Designing a minibinder against ribosomal protein L7Ae

The target is the archaeal 50S ribosomal protein L7Ae: MSAAHVRFETPADLNDQTYEMIKLVRESGRIKKGSNEVTKSAERGQAKMVIMAEDVNPPELLAHIPLICEEKGIPYAYVTSQQYLAAESGLPDGSRTASIAIIEVGSSANEAFAEIVANVEKLKA

The starting design is a minibinder of 93 residues: SEDEEDAAIVAGMSKGERRIFRRILEIIYYILAVILKAVLELLAKYRAKLKKASGSEKKIIKIILRILKKPRKAIMDLFDKDDKLEQDLDNNQ

Here is the predicted structure of the unmutated complex.
């Protein structure tokens, strides 16, 4: 078992595809950033997907989020790095974020989003 | 209002005081996340037990689930307060 918030292993190509999907969501969709915003968005049923960094320390900062997502039927995915997640999400250089929630996918990201959802669901099986 | 009083207090803080307050908030919300996970685990456990329960066991489990929803709601209300406090801190940097 890796970190306590990580429920499945993510292949490197899926990780790279997830970062690319996030860039596309920035173009025409909406993202909320930070573990507290993700917690709220998931609880309220507003999140379409949640993405968490694997390198969060301590993992207890995010360990509740997969439980909310499973309860609410929200897909969740992992990427390797808080720093890369922040950069791809549009935060200033040098920023870190533990997690993001996709609130609106946006037209440019629809195909990439659907592919990521399908692939993470396979990993959970 | 309480939110307006809190914003005024934060606006009066020095830079060092805001840094310390932000660290304290981080610790508080870390603890709340740990408690929230435990509450969610218990909710999942008793929901699974409810599916298999019958008779008076079912009624008891429904009471347990109702009780557990209260701390869940209380913790989520505190996450809303954190949002307001973090905004106040950011506005005074």
């Amino acid at each position: 078992m890796s970190a306590a918030h990580v429920r499945f292993e993510t292949p490197a190509d899926l990780n790279d595809q997830t970062y690319e999907m996030i860039k596309l969501v920035r173009e025409s969709g909406r993202i909320k950033k930070g573990s507290n915003e993700v917690t709220k968005s998931a609880e309220r049923g507003q999140a379409k997907m949640v993405i968490m960094a694997e390198d969060v320390n301590p993992p207890e900062l995010l360990a509740h989020i997969p439980l909310i997502c499973e309860e609410k039927g929200i897909p969740y995915a992992y990427v390797t790095s808080q720093q890369y997640l922040a950069a791809e999400s549009g935060l200033p250089d040098g920023s870190r974020t533990a997690s993001i929630a996709i609130i609106e996918v946006g037209s440019s990201a629809n195909e990439a989003f659907a592919e990521i959802v399908a692939n993470v669901e396979k990993l959970k099986a | 209002s309480e939110d307006e009083e809190d914003a005024a207090i934060v606006a009066g803080m020095s830079k060092g005081e805001r840094r310390i307050f932000r660290r304290i908030l981080e610790i508080i919300y870390y603890i709340l996340a740990v408690i929230l996970k435990a509450v969610l685990e218990l909710l999942a456990k008793y929901r699974a037990k409810l599916k298999k329960a019958s008779g008076s066991e079912k009624k008891i489990i429904k009471i347990i689930l109702r009780i557990l929803k209260k701390p869940r709601k209380a913790i989520m209300d505190l996450f809303d307060k954190d949002d307001k406090l973090e905004q106040d801190l950011d506005n005074n940097q």

The site on the target is mostly helical. One stretch, from Ser35 to Arg44, is polar and rich in charge. Another presents the nonpolar side chains of Pro58 (in a loop), Leu61, Ala63, Leu67 and Ile68, interspersed with Glu60 and His64, and ends at Glu71 and Lys72. At the start, helix 2 of the binder lies along this second stretch, while helix 3 mainly faces the first. Every structure and every effect on binding described here is a computational prediction, not a measurement.

Each trial mutates the best design so far, called the baseline.

Trial 1 makes Met76Gln in binder helix 3, and the mutation is computed to be unfavorable. Methionine rests against target Thr39, Lys40 and Glu43, whereas glutamine keeps only Glu43. Binder Phe79 also leaves target Asn36 and Lys40, while binder Tyr29 gains contact with Asn36 and hydrogen bonds to target Ser35 and the Leu61 backbone. Even charged residues have nonpolar stems, and methionine probably covers these better than a polar amide does. Met76 stays.

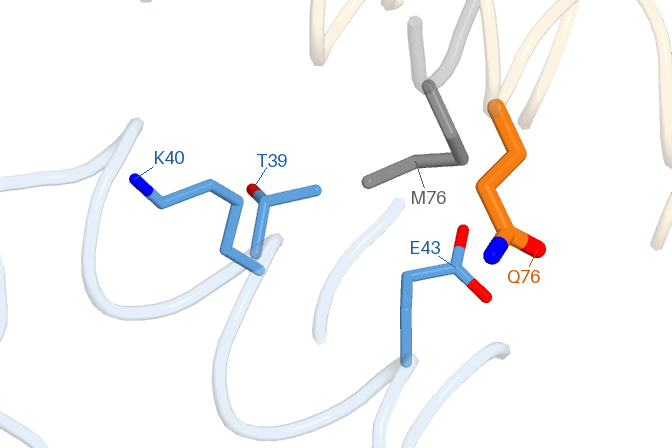
Met76Gln is shown with the old side chain in gray, the new one in orange, and target Thr39, Lys40 and Glu43 in blue. The close-ups each come from a single predicted structure, whose polar contacts are dashed; a bond that most other predictions lack is treated as absent in the text.

Trial 2, Tyr30Lys + Val34Pro in helix 2, underperforms the baseline in silico. The tyrosine ring spans target Pro58, Glu60 and Leu61, but lysine reaches only Leu61. Proline fails to maintain the valine's contact with Glu60 and, lacking a backbone amide hydrogen, may also distort the helix. Binder Met76 and Phe79 lose some packing as Tyr29 gains some. Either mutation could be responsible, and neither is kept.

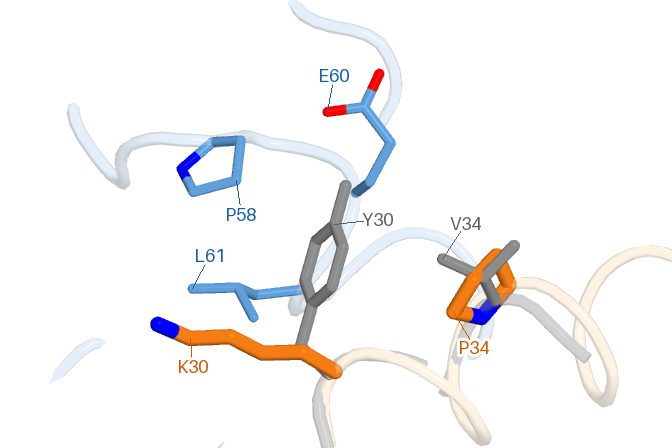
Tyr30Lys + Val34Pro is shown beside target Pro58, Glu60 and Leu61.

In trial 3, Leu36Trp in helix 2 is computed to be unfavorable. Leucine touches target His64, and the much larger indole extends this to Glu43 and Ile68. However, while binder Tyr29 gains contacts, binder Met76 loses target Thr39, and binder Phe79 loses target Asn36 and Lys40. The added bulk seems to come at the expense of helix 3 packing, and the baseline stands.

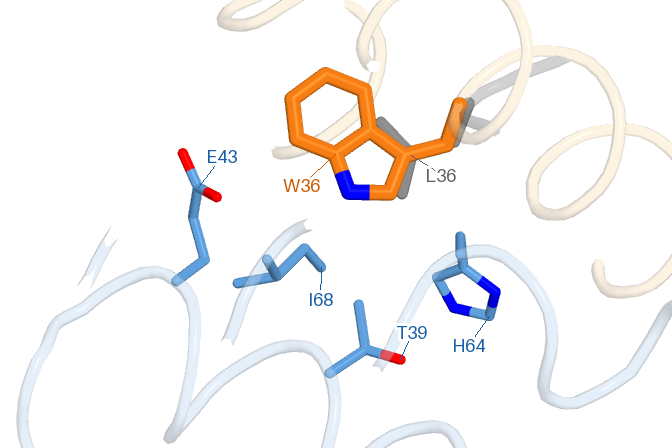
Leu36Trp appears among target Thr39, Glu43, His64 and Ile68.

Trial 4 combines mutations in helices 2 and 3, Leu36Thr + Asp80Glu, and underperforms in silico. Locally, little is lost: threonine still meets target His64, and glutamate preserves the salt bridge to target Arg44 while adding contact with Lys40. Farther away, binder Phe79 separates from target Asn36 and Lys40, and binder Tyr29 settles against Ser35 and Asn36. Threonine's weaker preference for helices may matter, but the two mutations cannot be judged separately. Both are dropped.

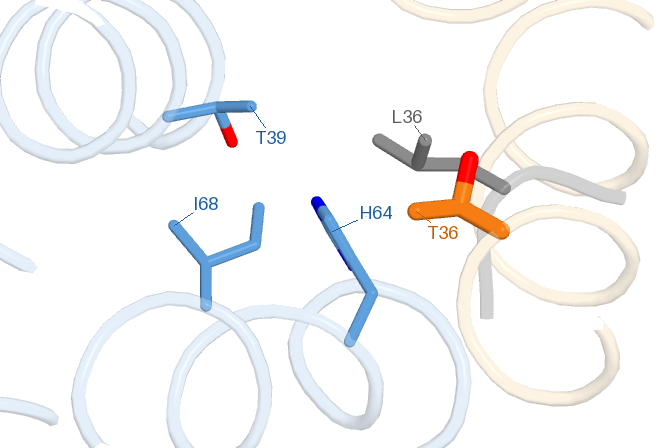
Leu36Thr is drawn with target Thr39, His64 and Ile68.

Trial 5 makes Tyr29Phe + Tyr30Phe in helix 2, a pair computed to be favorable. Each ring loses only its hydroxyl. Residue 29 still just grazes target Asn36, and residue 30 still covers target Pro58, Glu60 and Leu61, so the contacts do not explain the gain. Phenylalanine may simply be cheaper to bury where a hydroxyl has no partner. Both mutations enter the baseline, with the credit undivided.

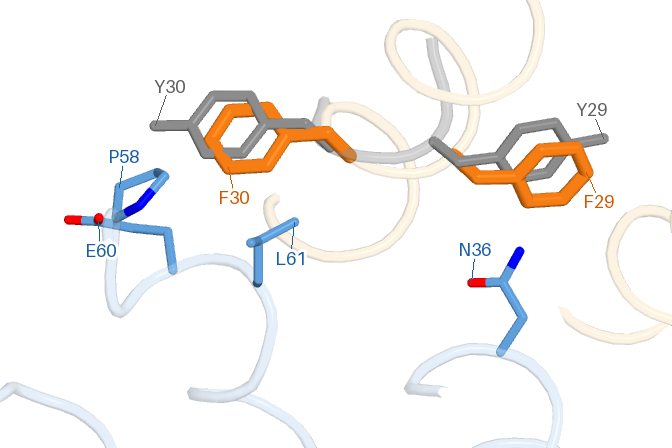
Tyr29Phe + Tyr30Phe is shown with target Asn36, Pro58, Glu60 and Leu61.

Trial 6, Arg47Lys + Arg72Met, underperforms the new baseline by a wide margin in silico. In helix 2, lysine retains the salt bridge that Arg47 makes to target Glu71. In helix 3, methionine merely rests against target Glu43, where Arg72 forms salt bridges to both Glu43 and Glu71. Losing that positive charge is the likelier cause, although this pair does not isolate it. Both arginines remain.

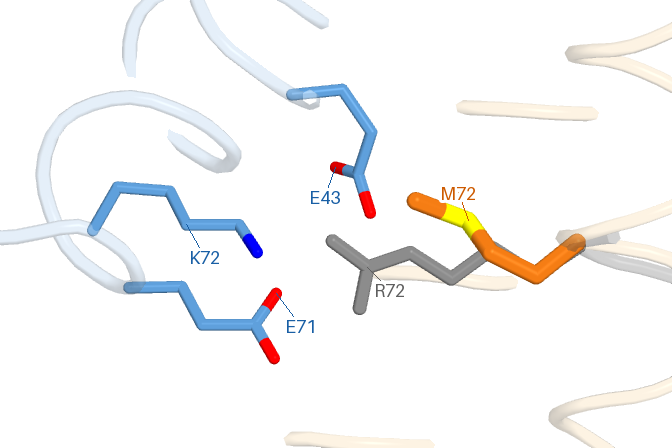
Binder Arg72Met is shown near target Glu43, Glu71 and Lys72.

In trial 7, Arg47Phe alone is computed to be strongly unfavorable. An uncharged ring cannot replace the arginine's salt bridge to target Glu71, which plausibly accounts for the drop. The variant cannot be placed reliably on the target, so its new contacts are unknown, and it is discarded.

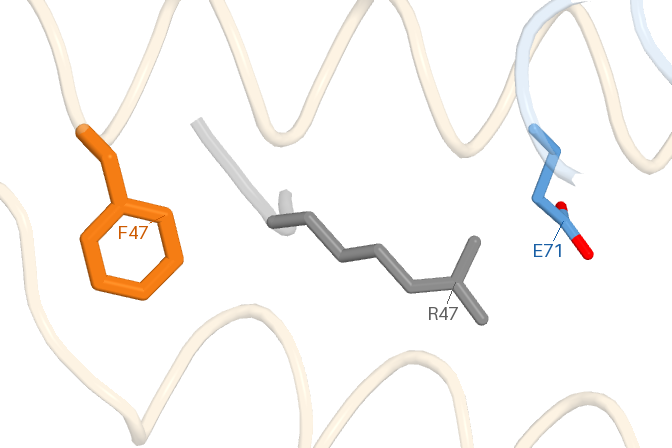
Arg47Phe is overlaid on the baseline's pose beside target Glu71.

Trial 8 introduces Asp83Tyr in helix 3 and underperforms in silico. The aspartate has mixed surroundings, forming a salt bridge with target Lys40 while sitting near the like charge of target Glu37. Tyrosine lies against both residues but gives up the ion pair, and binder Met76 and Phe79 lose touch with Lys40 too. These losses apparently outweigh any relief from repulsion, so Asp83 stays.

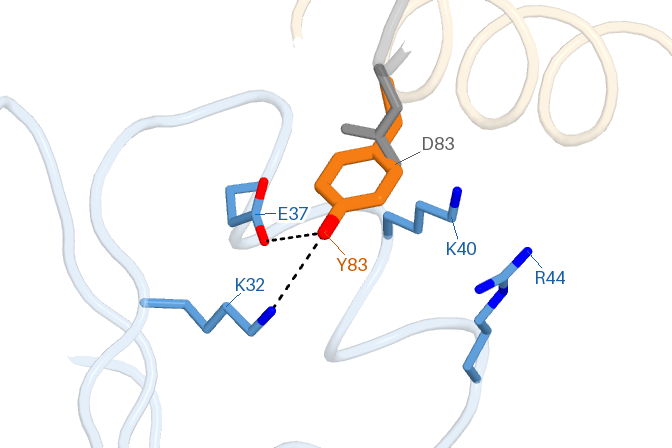
Asp83Tyr appears with target Lys32, Glu37, Lys40 and Arg44.

Phe30Ser, in trial 9, is computed to be highly unfavorable. The phenyl ring covers target Pro58, Glu60 and Leu61, whereas the small, polar serine hardly reaches Leu61. With no contacts changing elsewhere, this suggests that covering the patch with a broad nonpolar side chain contributes substantially to predicted binding. Phe30 is retained.

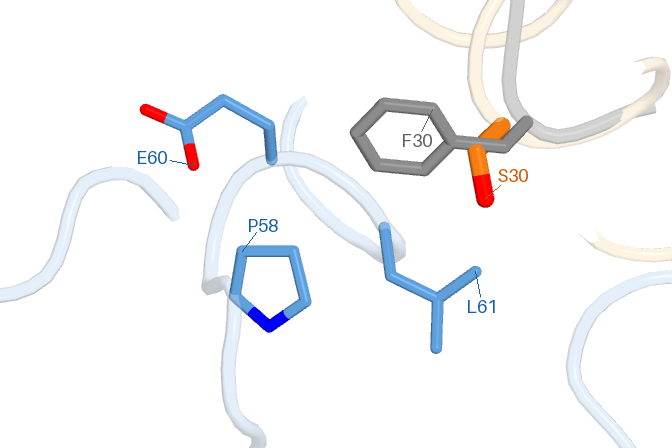
Phe30Ser is drawn against target Pro58, Glu60 and Leu61.

Trial 10 reverses a charge with Arg72Glu and underperforms severely in silico. The salt bridges to target Glu43 and Glu71 give way to a carboxylate close to those same acids. The binder's arginine does sit near the positive target Lys72, but the acidic pair appears to decide which charge belongs here. The baseline is unchanged.

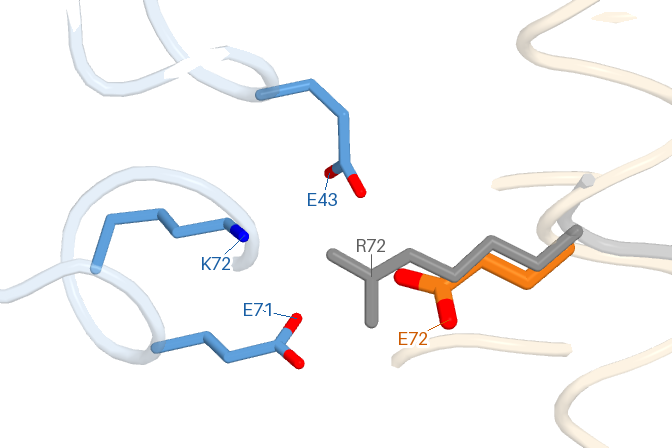
Binder Arg72Glu is shown with target Glu43, Glu71 and Lys72.

Trial 11 makes Leu36Val, which is computed to be unfavorable. Valine touches target His64 as leucine does, while binder Met76 shifts from target Lys40 to Ile68. These contacts offer no clear explanation. Like threonine, valine branches at its beta carbon, which may suit helix 2 poorly. The mutation is not kept.

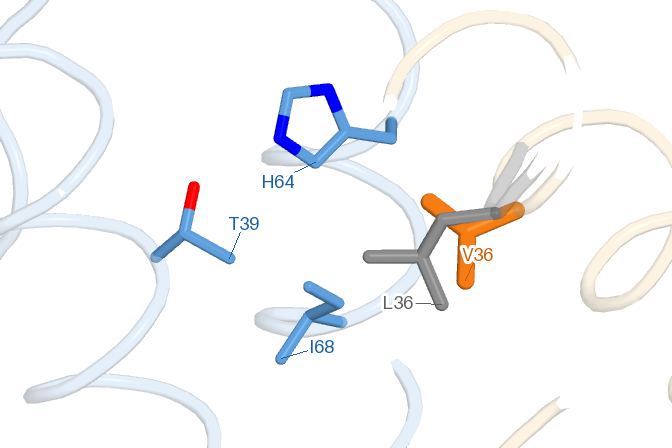
Leu36Val appears beside target Thr39, His64 and Ile68.

In trial 12, Asp82Asn in helix 3 outperforms the baseline in silico. Aspartate forms a hydrogen bond to target Asn36, which the neutral asparagine only brushes. Meanwhile binder Phe29 comes to lie against target Ser35, Asn36 and Leu61, and binder Phe79 releases Asn36 and Lys40. The benefit may come from the better seating of Phe29 or from removing a negative charge. Either way, a design can lose a hydrogen bond and still improve in prediction. Asn82 is carried forward.

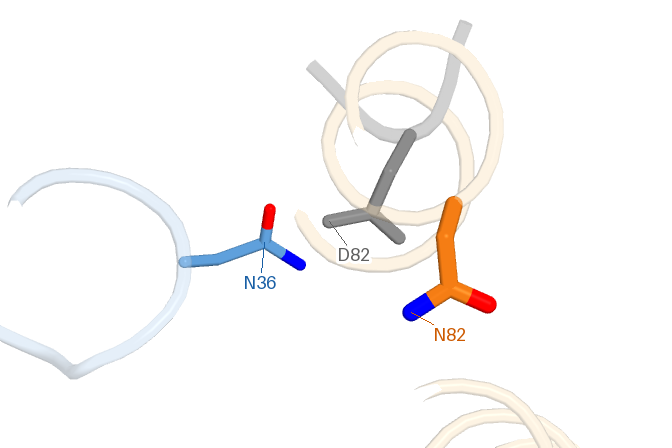
Asp82Asn is shown next to target Asn36.

Trial 13, Leu36Phe, performs about level with the baseline in silico. The ring keeps the contact with target His64 and adds Ile68. As with tryptophan, touching more of the target brings no computed advantage, although here the neighboring contacts survive. The baseline keeps its leucine.

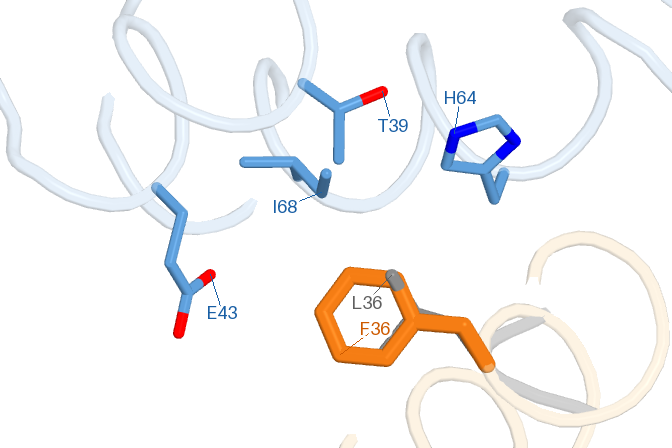
Leu36Phe is drawn among target Thr39, Glu43, His64 and Ile68.

Trial 14 makes Leu36Ala, and this mutation is computed to be favorable. Alanine still contacts target His64, and the interface adjusts around it. Binder Ala33 gains target Leu61, binder Glu41 gains target Leu67, and binder Met76 trades target Thr39 and Lys40 for Ile68. A salt bridge from binder Asp80 to Lys40 is lost. A small residue that favors helices may let helix 2 settle more closely. Size alone is no rule, since valine underperforms leucine and phenylalanine matches it, though on different baselines. Ala36 joins the baseline.

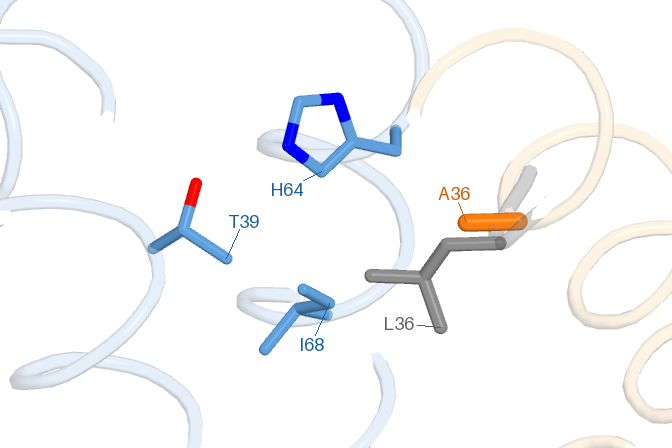
Leu36Ala is shown with target Thr39, His64 and Ile68.

Trial 15, Ala33Trp + Asp83Trp, greatly underperforms in silico. In helix 2, Ala33 fits against target Leu61 and His64, but tryptophan holds only His64. At binder position 83, tryptophan touches target Asn36 and Lys40 without the aspartate's salt bridge. Binder Phe29 also comes away from target Ser35, Asn36 and Leu61. Crowding and the missing ion pair are both plausible causes, and neither mutation is kept.

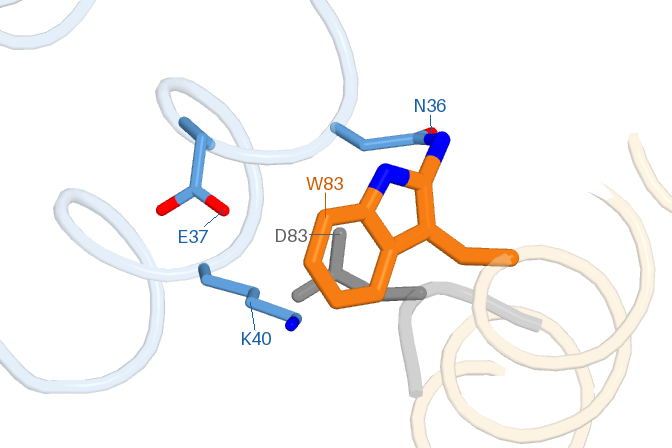
Asp83Trp appears with target Asn36, Glu37 and Lys40.

In trial 16, Arg72Leu is computed to be very unfavorable. Leucine forms neither salt bridge, to target Glu43 or Glu71, and scarcely reaches the latter. Helix 2 is affected too, as binder Leu40 loses target Ile68 and binder Glu41 loses target Leu67. Leucine introduces no charge repulsion, so the arginine's own interactions appear to be what is missed. Arg72 remains.

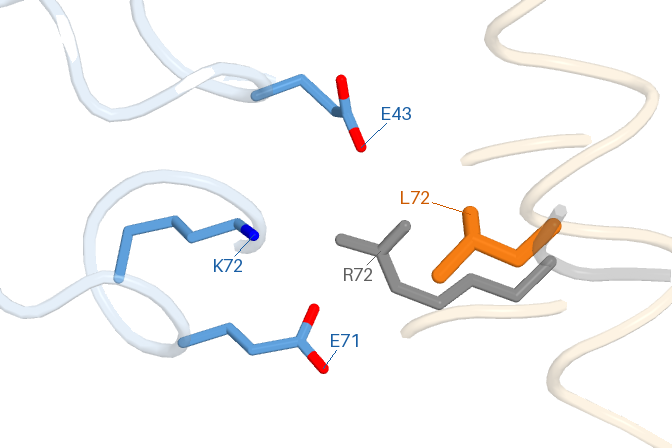
Binder Arg72Leu is drawn near target Glu43, Glu71 and Lys72.

Trial 17 makes Glu41Asp in helix 2 and is computed to be roughly neutral. Glutamate leans on target Leu67, while aspartate, shorter by a methylene, only skims it. That contact therefore seems to contribute little, and the baseline keeps Glu41.

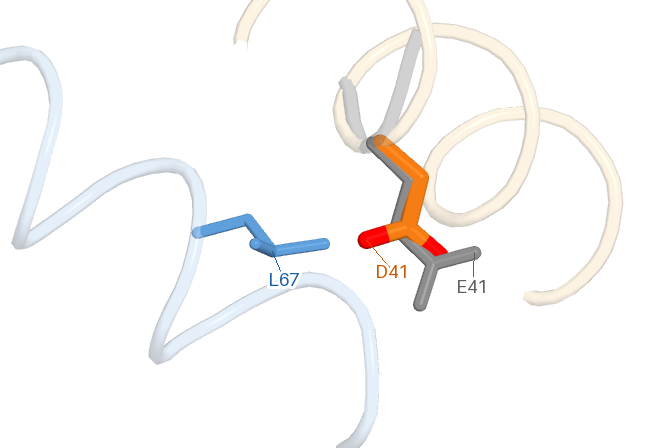
Glu41Asp is shown beside target Leu67.

The best design is the one from trial 14, carrying Tyr29Phe + Tyr30Phe + Leu36Ala + Asp82Asn. It far outperforms the starting design in silico, and its interface is predicted with confidence.

Its sequence is: SEDEEDAAIVAGMSKGERRIFRRILEIIFFILAVIAKAVLELLAKYRAKLKKASGSEKKIIKIILRILKKPRKAIMDLFDKNDKLEQDLDNNQ

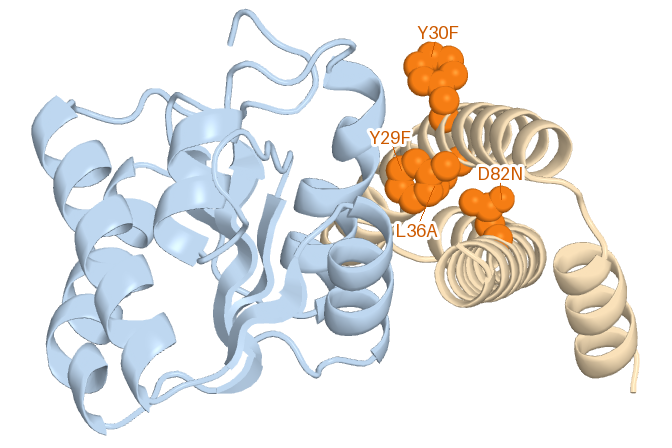
The whole final complex is shown with the target in pale blue, the binder in pale orange, and the side chains that differ from the start as orange spheres.

Against this target, the predictions favor a binder that pairs positive charge with nonpolar packing. Binder Arg72 bridges target Glu43 and Glu71, and binder Arg47 also engages Glu71. Every variant that replaces either arginine fares much worse. At the other end of the site, binder position 30 is best served by an aromatic ring over target Pro58, Glu60 and Leu61, with phenylalanines at 29 and 30 preferred as a pair to tyrosines.

Between these ends, the favored design presents alanines at 33 and 36 to target His64, while binder Lys37 and Leu40, never varied here, cover target Ala63, Leu67 and Ile68. On helix 3, the predictions favor nonpolar methionine at 76, neutral asparagine at 82, and aspartate at 83 to pair with target Lys40. They argue against uncharged or acidic replacements for the arginines, serine at 30, glutamine at 76, valine or tryptophan at 36, and aromatic bulk at 83. Tryptophan at 33 and proline at 34 are also suspect, though each is tested only alongside another mutation.